# Mutating a minibinder against a Cupriavidus AraC family regulator

The target is an AraC family transcriptional regulator from Cupriavidus, possibly a single domain of it.

Target sequence: MTEPPARAILYIHTVSGYCPMPLYQSDSILLEAYYFGDDSESLRLPCGSVCVGAGAILVDGIEPRQLQALRWTPDFLSFDAQGTRHRYPVSRPALVGPGQARFALL

Starting binder: GRVERALEGFREYRAEVAAAEDREDIKRIAKRHRGLFVALAKLIVEAPDLFDEFYSRLDEDEKDKLSRSIERSKTFQRILERVRRERGGRSQ

This is the structural model for those sequences.
Amino acid sequence: MTEPPARAILYIHTVSGYCPMPLYQSDSILLEAYYFGDDSESLRLPCGSVCVGAGAILVDGIEPRQLQALRWTPDFLSFDAQGTRHRYPVSRPALVGPGQARFALL
Amino acid sequence: GRVERALEGFREYRAEVAAAEDREDIKRIAKRHRGLFVALAKLIVEAPDLFDEFYSRLDEDEKDKLSRSIERSKTFQRILERVRRERGGRSQ
Repeated sequence: MTEPPARAILYIHTVSGYCPMPLYQSDSILLEAYYFGDDSESLRLPCGSVCVGAGAILVDGIEPRQLQALRWTPDFLSFDAQGTRHRYPVSRPALVGPGQARFALL
Repeated sequence: GRVERALEGFREYRAEVAAAEDREDIKRIAKRHRGLFVALAKLIVEAPDLFDEFYSRLDEDEKDKLSRSIERSKTFQRILERVRRERGGRSQ
């Protein structure tokens, strides 16, 4: 029997009929995009926390100027938290507040 | 037609990349889809009106990914140059 993902376990132990989305403490996120063939781009952005929601990932503690330097749409967002690498297929980011970025989940 | 096949191929490629586990998977996916890259290069070089139609049917994320791939992919640039050279050689 495979264990459920850590975020699903946290989800189960919260309020009845409503569960907060997993929140991770992480020092940075890694954004990657892959192009035709073997070419890619990556950008590591410092951050404070990552919240993985039902349709989006919310990242707090982002320096807006560093996010504004992103000139491409990422394919993946990854981060290390609690000794585990978390990796999600994502799309276009948006600034949704001071230091807060939203990445659409694919 | 050519536009429909390009749309289907590009979307299939992107779906496979989104499901890829690591870089080696992405390399395999790209190799498997080389025919798509050649077909797109030929649309650009030989049938620009058809390429414009194909492009117009993409959403914003698809347009961005395609444009960056055309601009940034060394593999695609080599395919484009080969297609251009072959067209130019036929005009002798």

All structures and binding outcomes here come from prediction, and none from measurement.

1. With the starting binder as the template, the first candidate changes phenylalanine 10 to tyrosine, leucine 66 to isoleucine and serine 73 to glutamate. All three original residues touch target Phe36, and Ser73 hydrogen-bonds to its backbone. The combination is computed to be unfavorable. The replacements still reach Phe36, but Glu73 loses the hydrogen bond and sits near target Asp39, so charge repulsion may contribute.

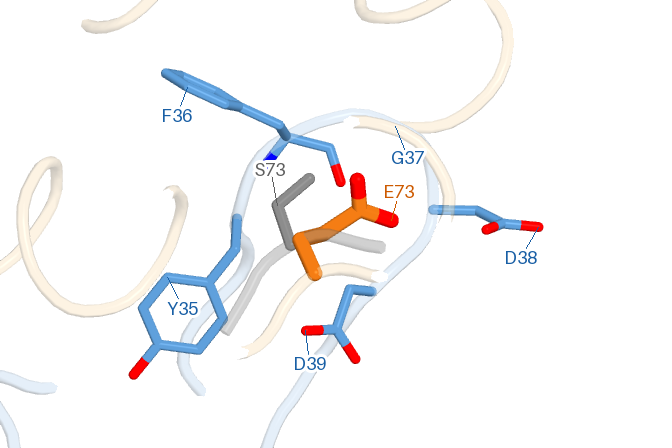
Serine 73 to glutamate near target Phe36 and Asp39, with the old side chain gray, the new one orange and target residues blue. Only one of the repeated predictions is pictured each time, with dashes for its possible hydrogen bonds; the description keeps to bonds found in a majority of the models.

2. This candidate changes aspartate 61 to tyrosine and serine 73 to tryptophan. Asp61 forms a salt bridge with target Arg92, while Ser73 bonds to the target's Phe36 backbone. The pair is predicted to impair binding. Tyr61 reaches target Thr73 and Asp75, and Trp73 lies against target Phe36 and Gly37. These contacts apparently fail to repay the lost salt bridge and backbone bond.

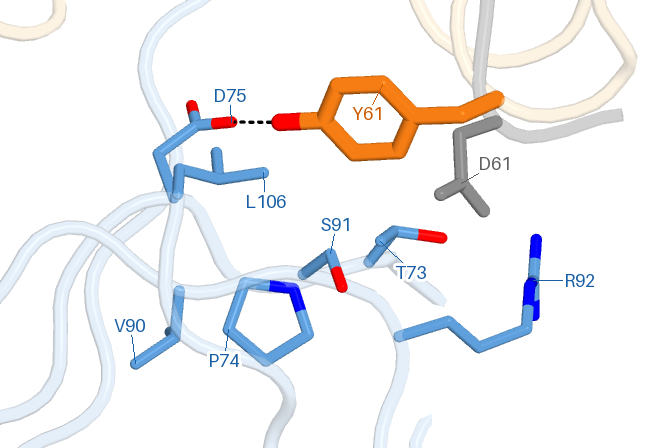
Aspartate 61 to tyrosine, with target Thr73, Asp75 and Arg92.

3. The mutations are alanine 18 to isoleucine, isoleucine 26 to proline and arginine 68 to isoleucine. On the target, Ala18 grazes Phe76 and Pro89, Ile26 meets Tyr34, and Arg68 lies on Tyr35 and Trp72 while bonding to Glu41 and the Arg71 backbone. The set is predicted to be damaging. Ile68 keeps the aromatic contacts but neither polar bond, and Ile18 meets target Pro89 and Leu106. Lost charge pairing and a proline within a helix are both plausible causes.

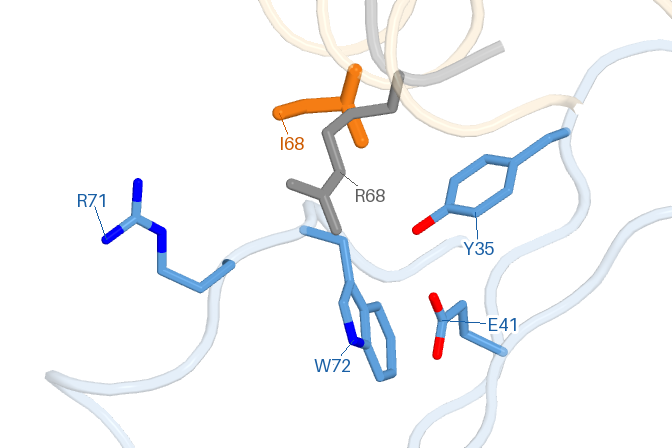
Arginine 68 to isoleucine, with target Tyr35, Glu41, Arg71 and Trp72.

4. A single mutation takes lysine 65 to arginine. The lysine touches target Tyr35, bonds to the Thr73 backbone and pairs with Asp75. The change is predicted to improve binding, and this candidate becomes the template. Arg65 keeps the salt bridge and hydrogen-bonds to the backbones of target Pro74 and Val90, probably because its branched, charged tip can serve several acceptors at once. Binder Arg14 also pairs with Asp75, and binder Asp64 replaces Asp61 as the partner of target Arg92.

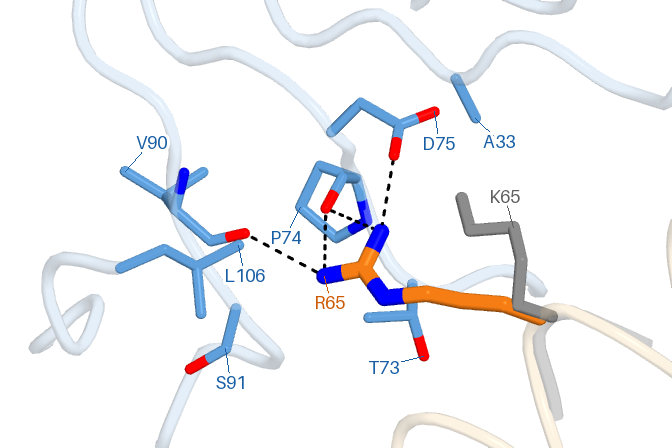
Lysine 65 to arginine, with target Thr73, Pro74, Asp75 and Val90.

5. Next come aspartate 61 to threonine and serine 69 to glutamate. Asp61 now only skims target Thr73, Ser91 and Arg92, whereas Ser69 sits against target Tyr35 and Phe36 and bonds to the latter's backbone. The result is computed to be unfavorable. Glu69 retains that bond, but it and binder Phe10 and Tyr13 lose their packing against Phe36. The longer, charged side chain may disturb a close fit.

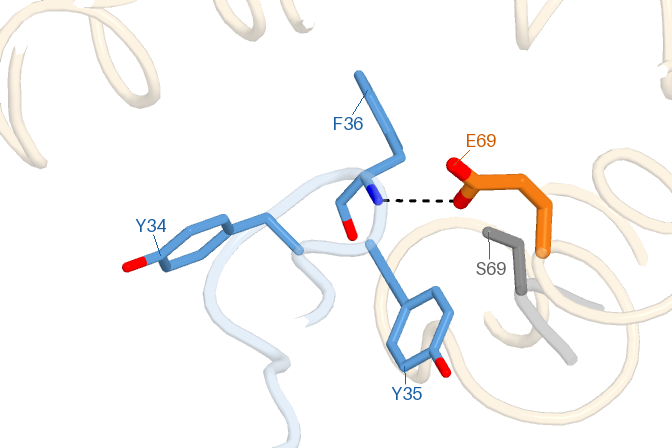
Serine 69 to glutamate, with target Tyr34, Tyr35 and Phe36.

6. This candidate changes arginine 14 to asparagine, arginine 23 to serine and phenylalanine 37 to threonine. On the target, Arg14 pairs with Asp75, Arg23 lies on Tyr34 and bonds to Asp38 and Ser40, and Phe37 meets Phe36. The set is predicted to be severely damaging. Thr37 still reaches Phe36, but Asn14 and Ser23 make no lasting contact, and binder Arg65 loses its backbone bonds. The shorter side chains probably cannot span the gap.

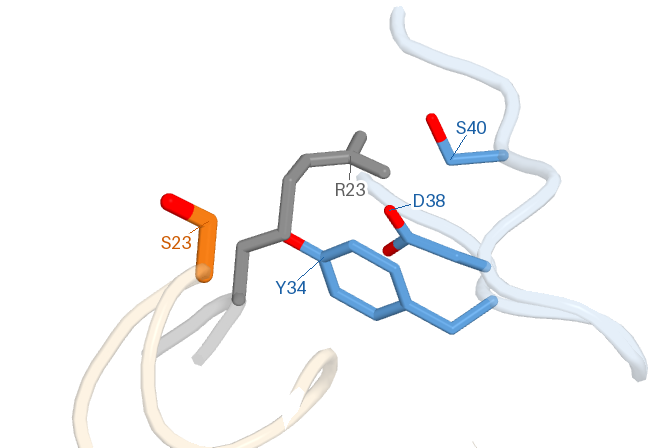
Arginine 23 to serine, with target Tyr34, Asp38 and Ser40.

7. The mutations are arginine 14 to methionine, aspartate 61 to threonine and serine 69 to methionine. Arg14 pairs with target Asp75, Asp61 grazes the target around Ser91, and Ser69 adjoins target Tyr35 and Phe36. Together they are predicted to impair binding greatly. Met14 has no stable partner, and Met69 touches both aromatic residues without the backbone bond. Lost charge at 14 and added bulk at 69 could each matter.

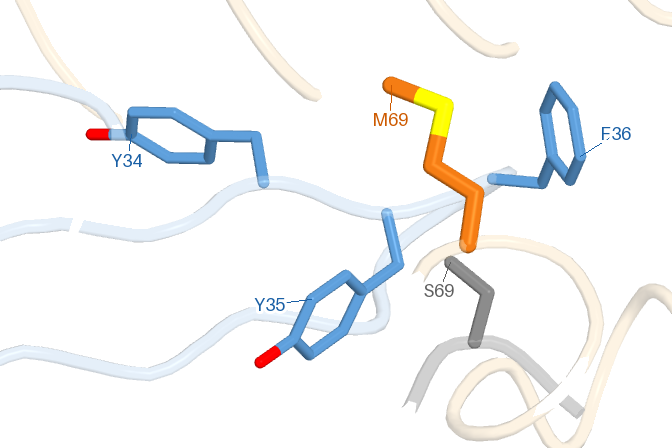
Serine 69 to methionine, with target Tyr34, Tyr35 and Phe36.

8. Here the changes are valine 17 to alanine, alanine 20 to leucine and aspartate 61 to proline. Val17 brushes target Asp75 and Phe76, the Ala20 backbone bonds to target Arg87, and Asp61 makes only glancing contact. The candidate is computed to be highly unfavorable. It cannot be placed reliably on the target, so contacts offer no explanation.

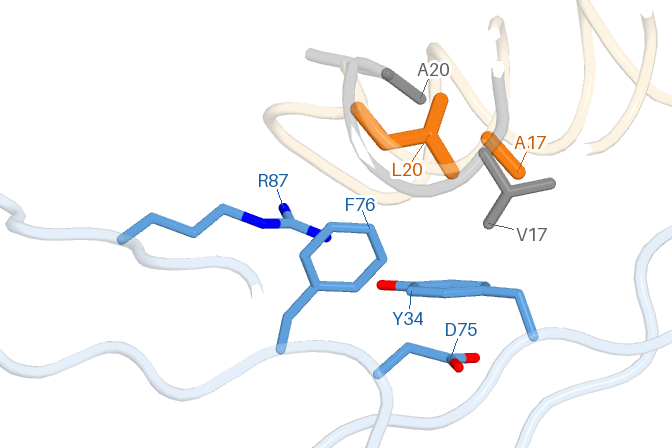
Alanine 20 to leucine and valine 17 to alanine, with target Asp75, Phe76 and Arg87.

9. This candidate changes alanine 20 to serine and lysine 74 to proline. Both original residues hydrogen-bond through their backbones, to target Arg87 and Asp39 respectively. The pair is predicted to be tolerated, with no clear change, and the template stays. Ser20 adds a side-chain bond to Arg87, while Pro74, lacking an amide hydrogen, touches Asp39 without bonding. Gain and loss may cancel.

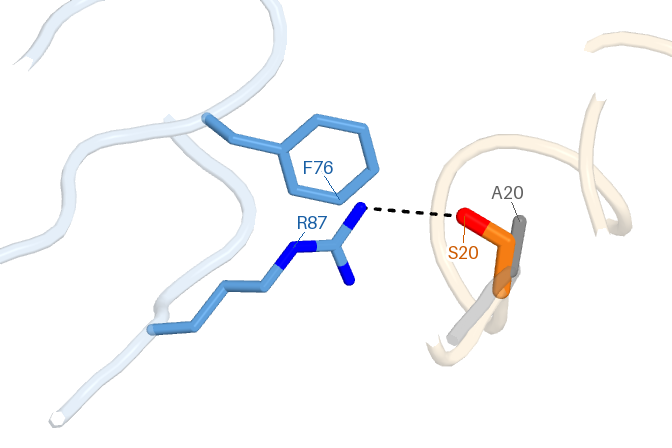
Alanine 20 to serine, with target Phe76 and Arg87.

10. Next are valine 17 to isoleucine and serine 69 to alanine. Val17 lightly touches target Asp75 and Phe76, and Ser69 rests on target Tyr35 and Phe36, bonding to the latter's backbone. The pair is computed to be favorable and joins the template. Ala69 keeps the packing without the bond, Ile17 remains a light contact, and binder Ile26 now reaches Phe76. Alanine's small size and preference for helices may help, though neither mutation is tested alone.

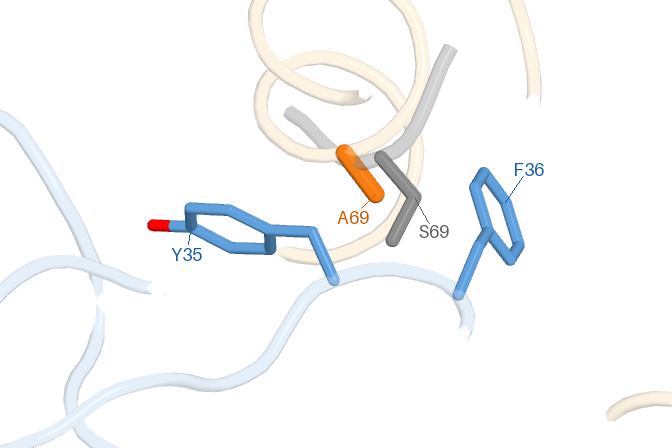
Serine 69 to alanine, with target Tyr35 and Phe36.

11. The mutations are glutamate 21 to proline and aspartate 61 to proline. Glu21 grazes target Arg87, and Asp61 now hydrogen-bonds to target Ser91. This is predicted to be very damaging. Pro21 stays marginal, Pro61 loses contact, and binder Arg65 and Arg68 shed some of their interactions. Proline at 61 may distort the helix carrying both arginines.

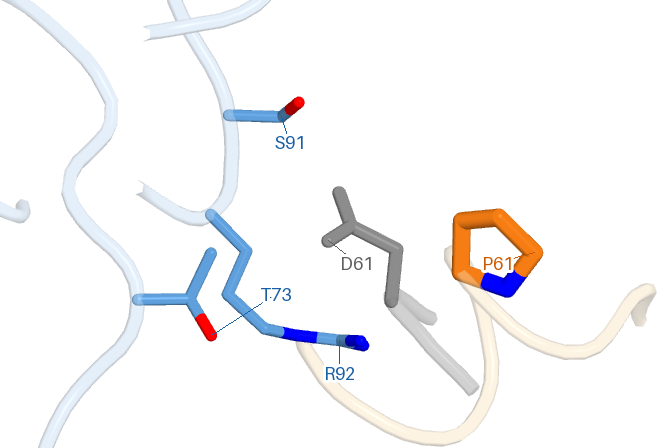
Aspartate 61 to proline, with target Thr73, Ser91 and Arg92.

12. This candidate changes glutamate 21 to tryptophan and serine 73 to histidine. Glu21 skims target Arg87, while Ser73 nestles against target Tyr35 and Phe36 and bonds to Asp39. The mutations are predicted to impair binding sharply. No dependable bound arrangement emerges, so crowding at position 73 is only a guess.

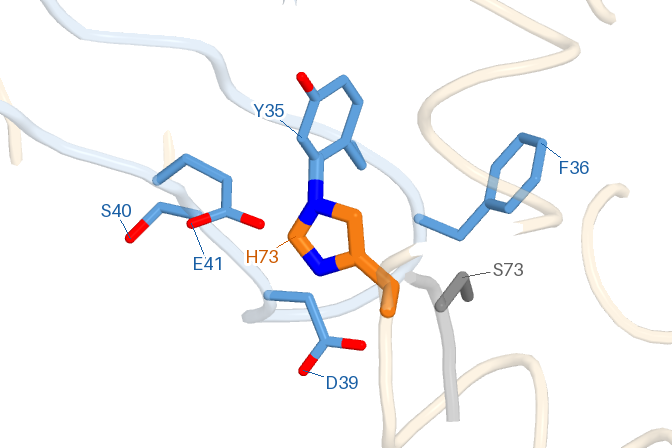
Serine 73 to histidine, with target Tyr35, Phe36 and Asp39.

13. The changes are arginine 23 to lysine, phenylalanine 37 to isoleucine and isoleucine 70 to methionine. Arg23 lies on target Tyr34, and Phe37 meets target Phe36, which Ile70 just brushes. The set is predicted to be advantageous and becomes the template. Each replacement keeps its predecessor's contact, while binder Ala30 gains packing against Phe36 and binder Lys74 against target Asp39. Subtle repacking is a plausible reason, but no single mutation can be credited.

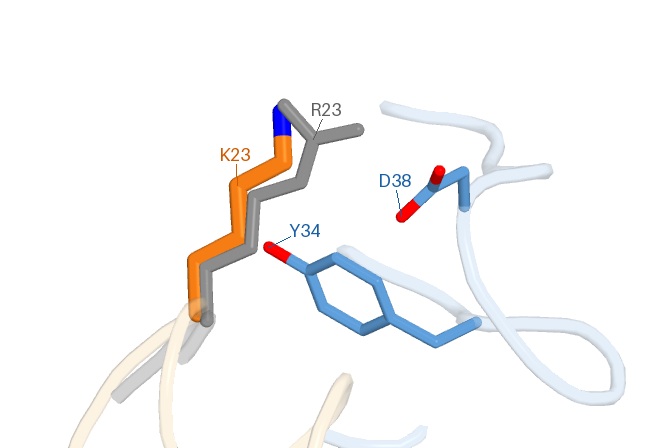
Arginine 23 to lysine, with target Tyr34 and Asp38.

14. The sole mutation is arginine 72 to phenylalanine. The arginine lies along target Tyr35 and Glu41, forming a salt bridge with the latter. The change is computed to be strongly unfavorable. Phe72 touches the same residues but cannot pair with the acid, and binder Ile26 and Ala30 lose contacts elsewhere. This suggests that packing alone cannot replace the positive charge here.

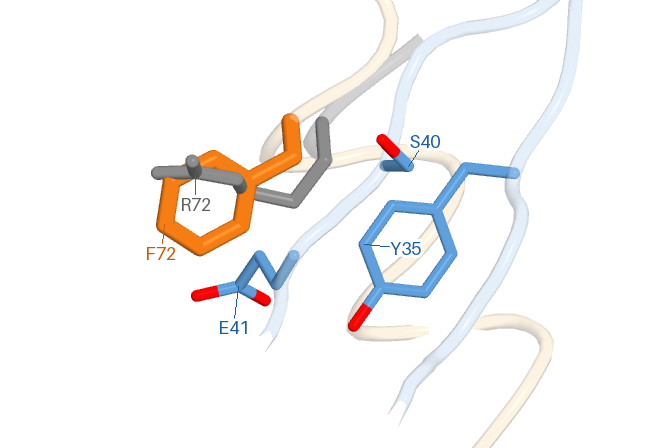
Arginine 72 to phenylalanine, with target Tyr35 and Glu41.

15. This candidate changes glutamate 21 to tyrosine and alanine 69 to methionine. Glu21 just reaches target Arg87, and Ala69 sits against target Tyr35 and Phe36. The pair is predicted to be highly damaging. Tyr21 finds no lasting partner, while Met69 keeps both aromatic contacts. As in candidates 5 and 7, a long side chain at 69 may shift the fit, although other mutations accompany it each time.

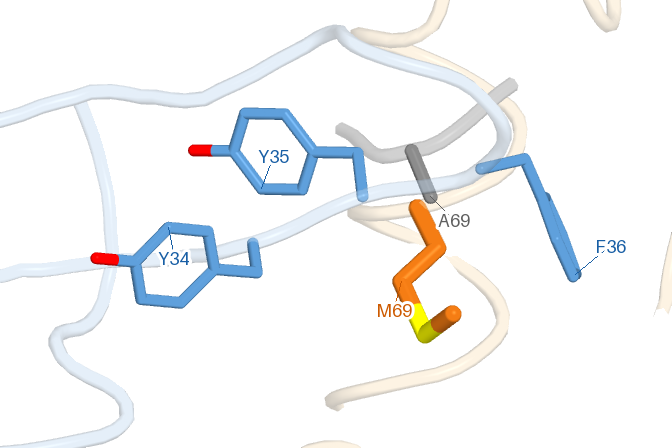
Alanine 69 to methionine, with target Tyr34, Tyr35 and Phe36.

16. The mutations are lysine 27 to arginine, methionine 70 to tryptophan and arginine 72 to histidine. On the target, Lys27 touches Asp38, Met70 grazes Phe36, and Arg72 engages Tyr35 and Glu41. They are predicted to impair binding severely. Arg27 scarcely reaches Asp38, Trp70 makes no stable contact, and His72 retains only Tyr35. Histidine is mostly uncharged, so the missing salt bridge is again a likely contributor.

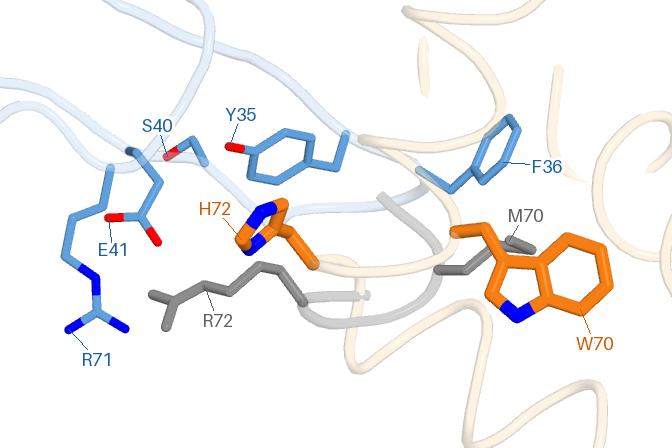
Arginine 72 to histidine and methionine 70 to tryptophan, with target Tyr35, Phe36 and Glu41.

17. This candidate changes alanine 18 to tyrosine. The alanine lightly touches target Phe76 and Pro89. The mutation is computed to be unfavorable. Tyr18 settles against target Pro89 and Leu106, but binder Tyr13 and Ala30 lose interactions with target Phe36, and binder Ile26 leaves Phe76. The ring may gain peripheral contact at the expense of the central fit.

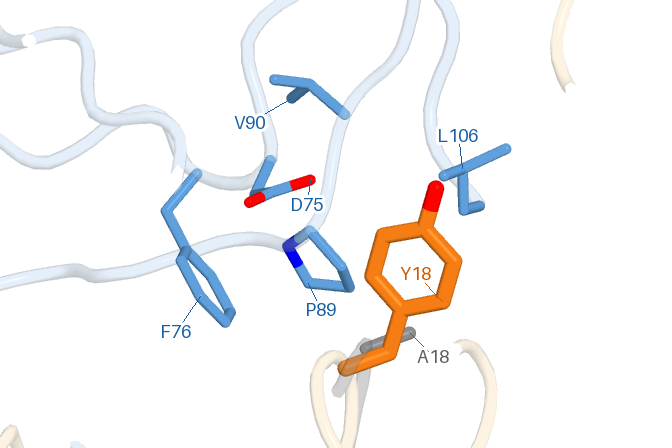
Alanine 18 to tyrosine, with target Phe76, Pro89 and Leu106.

The best design is candidate 13, predicted to bind far better than the start, with a confidently modelled interface. It carries valine 17 to isoleucine, arginine 23 to lysine, phenylalanine 37 to isoleucine, lysine 65 to arginine, serine 69 to alanine and isoleucine 70 to methionine.

Final binder: GRVERALEGFREYRAEIAAAEDKEDIKRIAKRHRGLIVALAKLIVEAPDLFDEFYSRLDEDEKDRLSRAMERSKTFQRILERVRRERGGRSQ

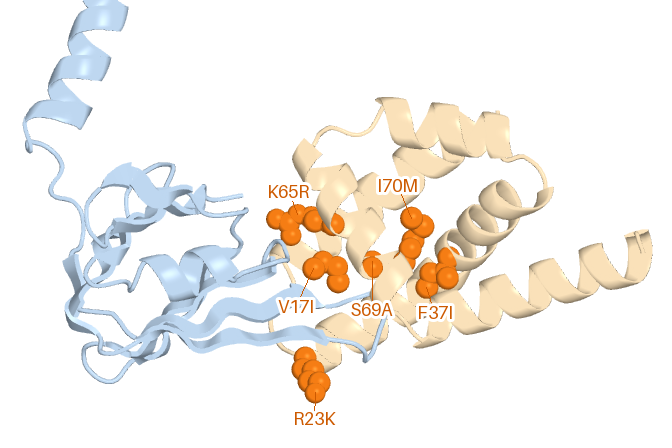
The final complex, with the target pale blue, the binder pale orange and side chains that differ from the start as orange spheres.

The predictions favor a binder that surrounds target Phe36 with largely nonpolar side chains, here Tyr13, Ala30, Ile37, Leu66 and Phe76. Small residues at binder positions 69 and 73 suit the close approach to target Tyr35 and Phe36. Binder Ile26 and a long basic residue at 23 cover target Tyr34, while binder Ile17 and Ile26 meet target Phe76.

Around this patch, the predictions favor complementary charges. Binder Arg14 and Arg65 pair with target Asp75, binder Arg68 and Arg72 with target Glu41, and binder Asp64 with target Arg92. Single mutations give the clearest support to arginine at 65, where it also bonds to the target backbone, and at 72.

The predictions disfavor removing the charge at binder position 72 or placing a bulky residue at 18. Less certainly, because the mutations come in groups, they also disfavor large or acidic residues at 69 and 73, short ones at 14 and 23, replacement of Asp61, and proline within the contacting helices.